The binder covers a patch of β-strands and adjoining loops on a phage ABA sandwich domain-containing protein from bacteria, where aromatic side chains lie among charged ones and backbone groups are open to hydrogen bonding. All structures and effects on binding described here are computed estimates that no experiment has tested.

Target sequence: MISPVLPIVSESMAESLKKLGFSDMTPFCYRDGVLTEFKEDLLLAPSLQEVQAWIGRRKRLDVLVYREVFFNEVGKFYAVIINRKDGMMRETAKCPTYNLALETGLKVAINFLGKKKRRRKR

Starting nanobody sequence: QVQLVESGGGSVQAGGSLRLSCAASGYILDLFLVGWFRQAPGKEREGVAALRVRFGDTYYADSVKGRFTVSLDNAKNTVYLQMNSLKPEDTALYYCAARKNPGPVLDPPEKYDYWGQGTQVTVSA

Predicted structure:
Amino acid sequence: MISPVLPIVSESMAESLKKLGFSDMTPFCYRDGVLTEFKEDLLLAPSLQEVQAWIGRRKRLDVLVYREVFFNEVGKFYAVIINRKDGMMRETAKCPTYNLALETGLKVAINFLGKKKRRRKR
Amino acid sequence: QVQLVESGGGSVQAGGSLRLSCAASGYILDLFLVGWFRQAPGKEREGVAALRVRFGDTYYADSVKGRFTVSLDNAKNTVYLQMNSLKPEDTALYYCAARKNPGPVLDPPEKYDYWGQGTQVTVSA
């Protein structure tokens, strides 16, 4: 029995990624809501880092995580989504951990890709 | 180009209150951060407070925590700095500043793209 070293996306996020064309090989999959080792024809379950790499490569959205610094106080984290096609940036709310900020940023990026309307106008 | 206009400065006795306003000419939700800076005579400009415009997160220098509050009125496209329990050491020229793009270090003045002309606050003993 193995435990993933890296945080794995939720089943809900995995479903969204499948709809967006995610098909890269992953060491883990979902079977009936349960995380299991890879098998063909199961729902692929990438790590947050694997999604970050894929969405940057395939969708040209860079998701970065910053740690806030204000008056030499180290604060919480937030993500920035950069659309490489036009240079537009979107930040997230602040999060207590790096992985939560990354997950939040990836969710924003996935939601943007799944919608037809622009979220912000210039 | 975004223009920022401060108002609300003035003179007050120690222990008093003032509210500064920063009216923006552009759509304020296009900005990442609006901050308040101050400069006393003979001193370097220092950050006082900042507001994440789209999410409402606020940041304060230790010298003003618990006394100053930054807030947004989106309908008026205006950021406020409520200053309570004022002390003579709060005397300074107060500037509103804004930055469009996010980044990890929030307070350096050189990261801010737009600046107001400043409004004077004087606190007498």
């Amino acid at each position: 029995m193995i435990s993933p070293v890296l945080p794995i996306v939720s089943e809900s996020m995995a479903e969204s990624l499948k709809k967006l064309g995610f098909s890269d090989m992953t060491p883990f999959c979902y079977r009936d809501g349960v995380l299991t080792e890879f098998k063909e024809d199961l729902l692929l379950a990438p790590s947050l880092q694997e999604v970050q790499a894929w969405i940057g490569r395939r969708k040209r959205l860079d998701v970065l995580v910053y740690r806030e610094v204000f008056f030499n106080e180290v604060g919480k984290f937030y993500a920035v989504i950069i659309n490489r096609k036009d240079g537009m940036m979107r930040e997230t709310a602040k999060c207590p951990t790096y992985n939560l900020a990354l997950e939040t940023g990836l969710k924003v990026a996935i939601n943007f890709l799944g919608k037809k309307k622009r979220r912000r106008k210039r | 180009q975004v223009q920022l206009v401060e108002s609300g400065g003035g003179s007050v006795q120690a222990g008093g209150s003032l509210r500064l306003s920063c009216a923006a000419s552009g759509y304020i939700l296009d900005l990442f951060l609006v901050g308040w800076f101050r400069q006393a005579p003979g001193k370097e400009r220092e950050g006082v407070a900042a507001l994440r415009v789209r999410f409402g997160d606020t940041y304060y220098a230790d010298s003003v925590k618990g006394r100053f509050t930054v807030s947004l009125d989106n309908a008026k496209n205006t950021v406020y700095l409520q200053m309570n329990s004022l002390k003579p050491e709060d005397t300074a020229l107060y500037y509103c500043a804004a930055r469009k793009n996010p980044g990890p270090v929030l307070d350096p003045p050189e990261k801010y793209d737009y600046w107001g002309q400043g409004t004077q606050v004087t606190v007498s003993a």

Numbering is sequential along each chain. The nanobody's CDR3 loop pairs with the backbone of target Val69, while CDR2 forms salt bridges with target Glu68 and Glu91. Each variant is compared with the reference, the best design so far.

## Variant 1: CDR3 backbone pairing

At first pass, P104S with L106Y seems to hurt predicted binding severely. Binder Pro104 and Leu106 both hydrogen-bond through their backbones to target Val69, and Leu106 lies against target Glu68 and Phe70. Added flexibility or bulk may disturb this pairing, but the variant has no reliable pose to examine.

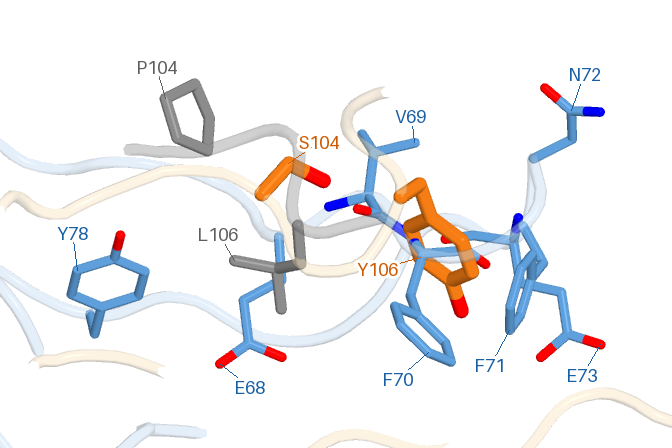
P104S and L106Y overlaid on the reference pose near target Val69 and Phe70, with old side chains gray, new ones orange and target residues blue. Throughout, dashed lines are the polar contacts of just the one model drawn; only those that persist from model to model count as bonds in the text.

## Variant 2: positions 30 and 102

Under D30N and P102F, predicted binding is better. Binder residue 30, in CDR1, makes no lasting contact in either form. Phe102 inherits proline's target partners, Tyr78, Val80, Met89 and Glu91, while binder Asn101 loses Met89. The larger ring plausibly fills this mostly hydrophobic patch better, although neither mutation is tested alone. Both enter the reference.

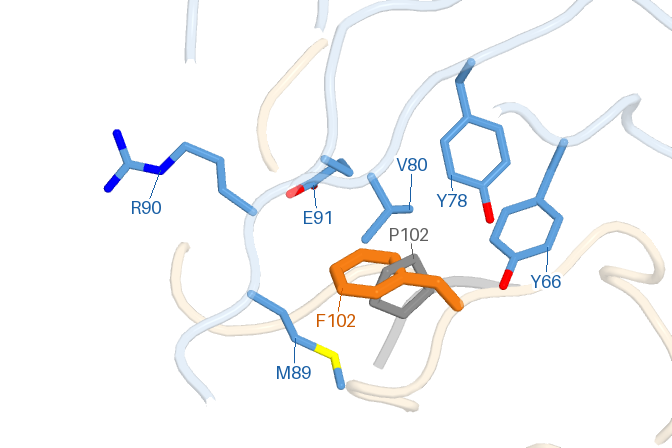
P102F beside target Tyr78, Val80, Met89 and Glu91.

## Variant 3: positions 55 and 104

The consequence of F55L with P104S is a sharp fall in modeled binding. In the reference, binder Phe55 covers target Glu91, Thr92 and Ala93, and Pro104 rests on target Tyr66. Shrinking both may cost packing, though the variant's placement is uncertain.

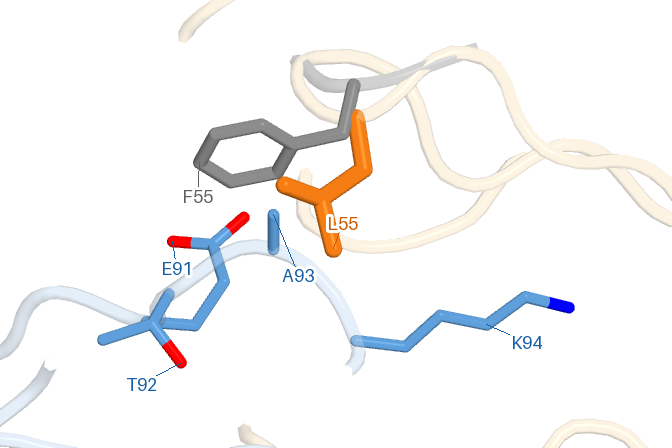
F55L overlaid on the reference pose near target Glu91, Thr92 and Ala93.

## Variant 4: CDR1 and CDR3

F32Y, G103Q and D107G together seem to damage predicted binding badly. Binder Phe32 ordinarily touches target Tyr78 and Glu91, Gly103 bonds through its backbone to Tyr78, and Asp107 bonds to the backbone of target Phe71. No dependable complex emerges to show which change matters.

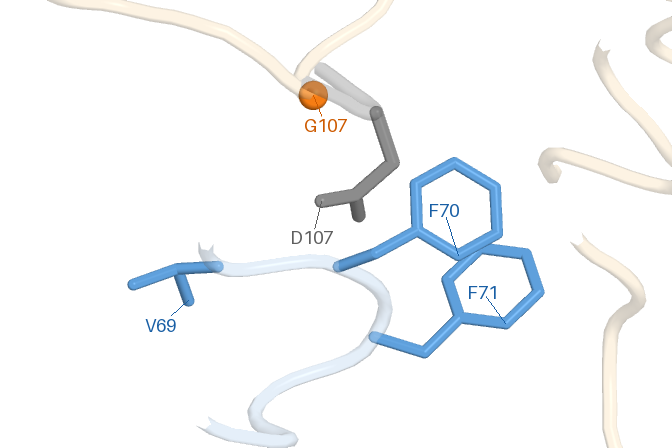
D107G overlaid on the reference pose near target Val69, Phe70 and Phe71.

## Variant 5: positions 104 and 106

Under P104S and L106Y, now alongside Asn30 and Phe102, expected binding is again far worse. The pose remains unresolved, suggesting that the earlier gain cannot offset changing both binder residues that pair with target Val69.

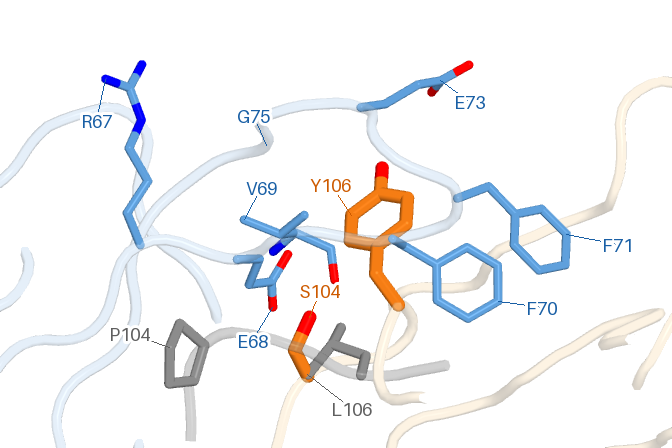
P104S and L106Y overlaid on the reference pose near target Glu68, Val69 and Phe70.

## Variant 6: positions 55, 104 and 108

When F55L and P104S are joined by P108R, modeled binding improves. Binder Leu55 keeps only target Thr92, and Ala50 loses target Phe70. Ser104 retains the Val69 pairing and adds a hydrogen bond to the backbone of target Arg67, which proline cannot donate.

Only P108R separates this design from variant 3, so it accounts for the reversal. Contacts do not explain why, since neither Pro108 nor Arg108 steadily touches the target here. All three mutations are carried forward.

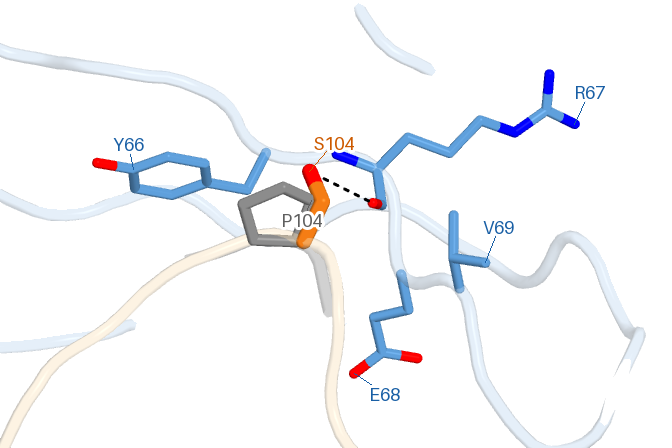
P104S beside target Tyr66, Arg67, Glu68 and Val69.

## Variant 7: CDR2 charges

R52Y with L55K appears to weaken predicted binding. Binder Arg52's salt bridge to target Glu68 and bond to the Thr92 backbone give way to a tyrosine that hydrogen-bonds to Glu68 and leans on target Lys94. Lys55 spreads over target Glu91, Thr92 and Ala93, and binder Phe102 gains target Tyr66, but binder Lys65 loses its salt bridge to target Glu73. The lost charge pairs probably outweigh the added packing.

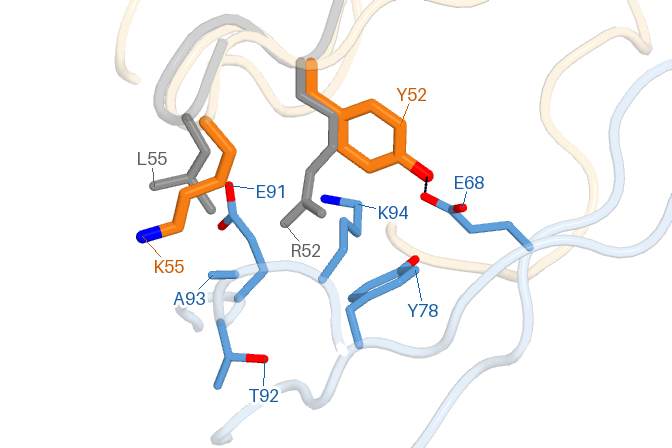
R52Y and L55K near target Glu68, Glu91 and Lys94.

## Variant 8: positions 59 and 107

Under Y59P and D107E, computed binding is much worse, with no settled pose. Binder Tyr59 normally hydrogen-bonds to target Glu68 and, like Asp107, lies against target Phe70 and Phe71. Proline removes the aromatic ring and may distort the strand, while glutamate may overreach the Phe71 backbone.

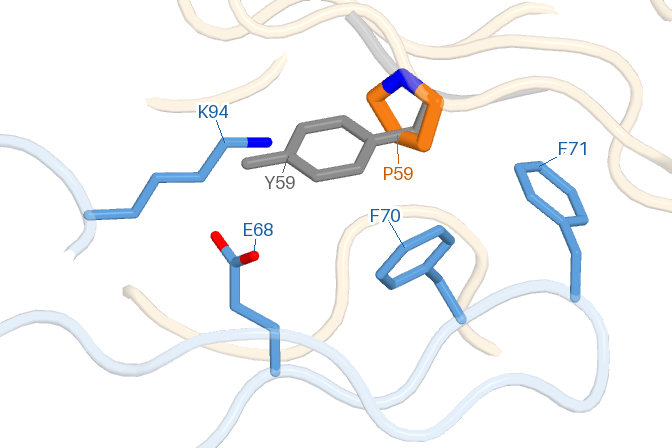
Y59P overlaid on the reference pose near target Glu68, Phe70 and Phe71.

## Variant 9: positions 59 and 103

For Y59F with G103A, modeled binding worsens greatly. The binder loses the hydroxyl that reaches target Glu68 and gains a methyl where its backbone meets target Tyr78. Either small change could be responsible, and the pose is too uncertain to tell.

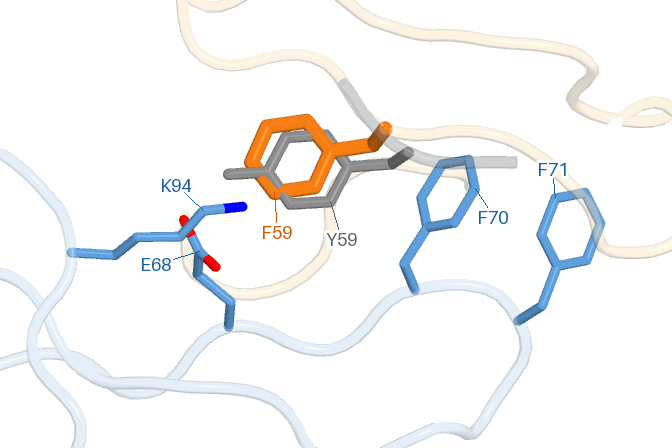
Y59F near target Glu68, Phe70, Phe71 and Lys94.

## Variant 10: three adjacent CDR3 residues

F102R, G103L and S104P seem to hurt predicted binding heavily. The binder puts a charge where Phe102 meets target Val80 and Met89, adds bulk at Gly103, and forfeits the serine bond to target Arg67. No convincing docking results, so the causes remain conjectural.

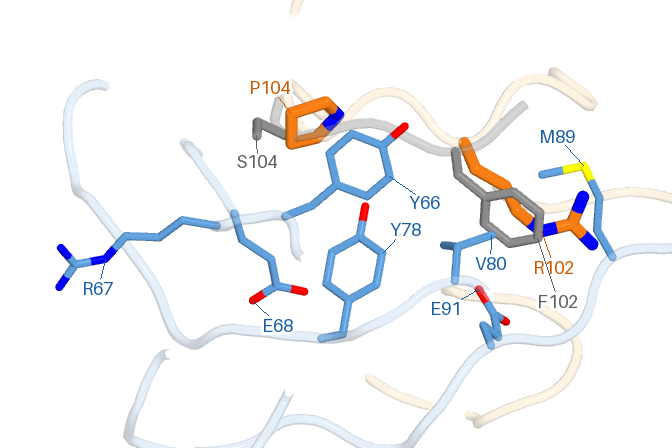
F102R and S104P near target Arg67, Tyr78, Val80 and Met89.

## Variant 11: positions 55, 103 and 104

Under L55M, G103K and S104T, expected binding is far worse. Binder Met55 covers target Glu91, Thr92 and Ala93, Lys103 keeps the backbone bond to target Tyr78, and Thr104 preserves serine's bonds while touching target Arg67, Glu68 and Val69. However, the salt bridges from binder Arg52 to target Glu68 and binder Lys65 to target Glu73 disappear, perhaps because the bulkier loop shifts the nanobody.

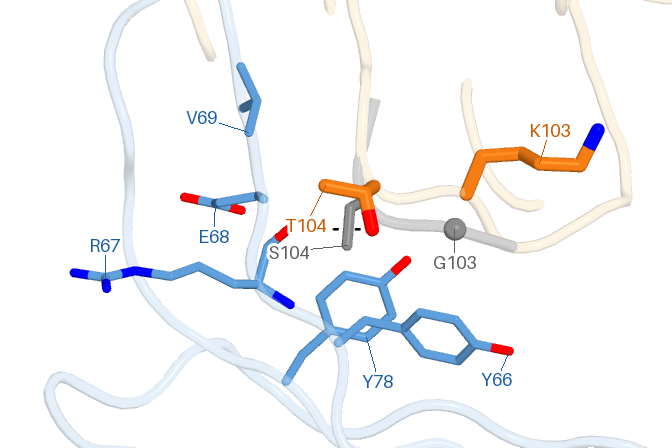
S104T and G103K near target Arg67, Val69 and Tyr78.

## Variant 12: positions 102, 103 and 106

With F102E, G103D and L106I, modeled binding drops steeply and no credible pose remains. Acids replacing binder Phe102 and Gly103 would face a greasy patch bordered by target Glu91, inviting repulsion. Isoleucine's branching might also disturb the pairing with target Val69.

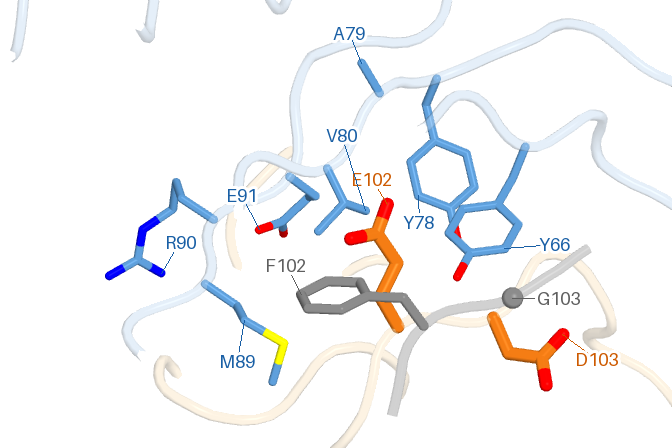
F102E and G103D overlaid on the reference pose near target Tyr78, Met89 and Glu91.

## Variant 13: positions 59, 103 and 106

Y59N, G103I and L106V appear highly detrimental to predicted binding. Shortening binder Tyr59 and Leu106 probably withdraws cover from target Glu68 and Phe70, and isoleucine may restrict the loop at Gly103. The model cannot place this variant with confidence.

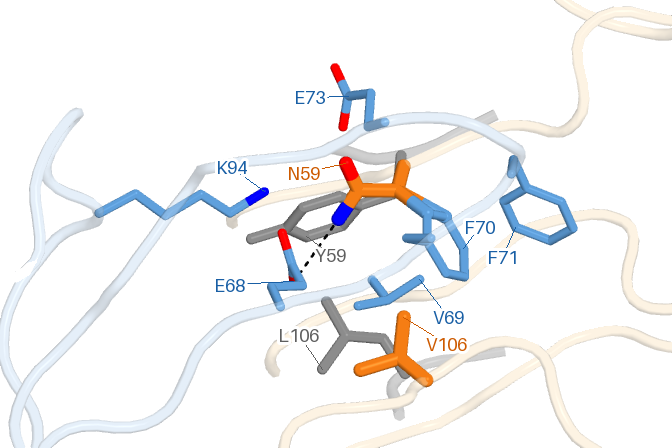
Y59N and L106V near target Glu68, Val69 and Phe70.

## Variant 14: positions 50 and 52

Under A50W and R52K, predicted binding is better. Binder Trp50 reaches target Phe70 and Phe71, where alanine has no stable contact, and Lys52 keeps the salt bridge to target Glu68 while releasing Thr92. Binder Tyr59 trades packing on Glu68 for a hydrogen bond to target Lys94, Val105 meets target Val69, and binder Asp62 no longer sits near the like-charged target Glu73. Aromatic packing with the charge preserved is a plausible explanation. Both mutations join the reference.

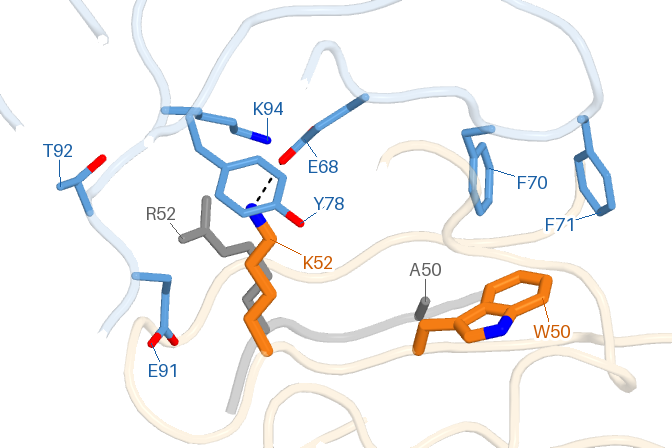
R52K and A50W beside target Glu68, Phe70 and Phe71.

## Variant 15: positions 57, 59 and 103

The consequence of D57Y, Y59N and G103M is a large loss of modeled binding. Binder Asp57's salt bridge to target Lys94 is removed, along with the tyrosine linking target Glu68 and Lys94, and Gly103 again gains bulk. Without a trustworthy pose, their contributions cannot be separated.

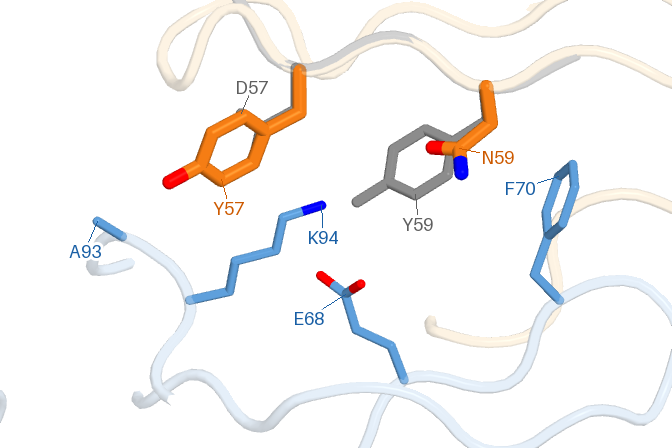
Y59N and D57Y overlaid on the reference pose near target Glu68 and Lys94.

## What the predictions favor

The best design is variant 14, carrying D30N, A50W, R52K, F55L, P102F, P104S and P108R. It has a confidently modeled interface and is predicted to bind far better than the starting nanobody.

Final sequence: QVQLVESGGGSVQAGGSLRLSCAASGYILNLFLVGWFRQAPGKEREGVAWLKVRLGDTYYADSVKGRFTVSLDNAKNTVYLQMNSLKPEDTALYYCAARKNFGSVLDRPEKYDYWGQGTQVTVSA

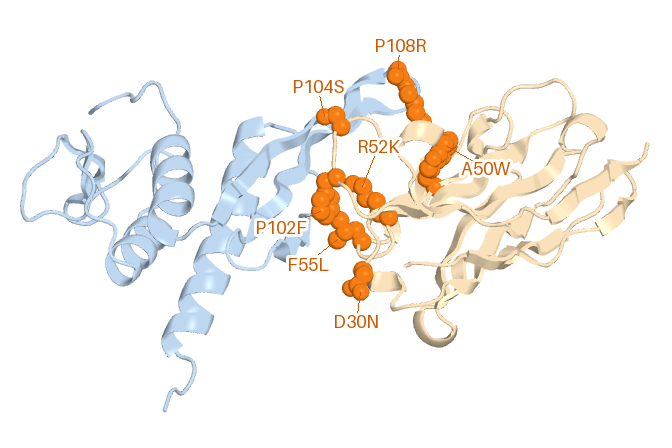
The final complex, with the target pale blue, the binder pale orange and side chains that differ from the start as orange spheres.

The predictions favor aromatic binder residues on two patches: Phe102 against target Tyr78, Val80 and Met89, and Trp50 against target Phe70 and Phe71. Between them, binder Ser104 and Leu106 pair with the backbone of target Val69, the serine also reaching Arg67. Binder Asp107 bonds to target Phe71, and Arg108, which rescues the Leu55 and Ser104 combination, bonds to target Asn72 in the final model.

Around this core, the models favor complementary charges: binder Lys52 opposite target Glu68, Arg54 opposite Glu91, and Asp57 opposite Lys94, with binder Tyr59 bridging Glu68 and Lys94. They disfavor a charge at binder position 102, loss of the positive charge at 52, and replacement of Tyr59, Gly103, Leu106 or Asp107, although each of these changes is seen only alongside other mutations.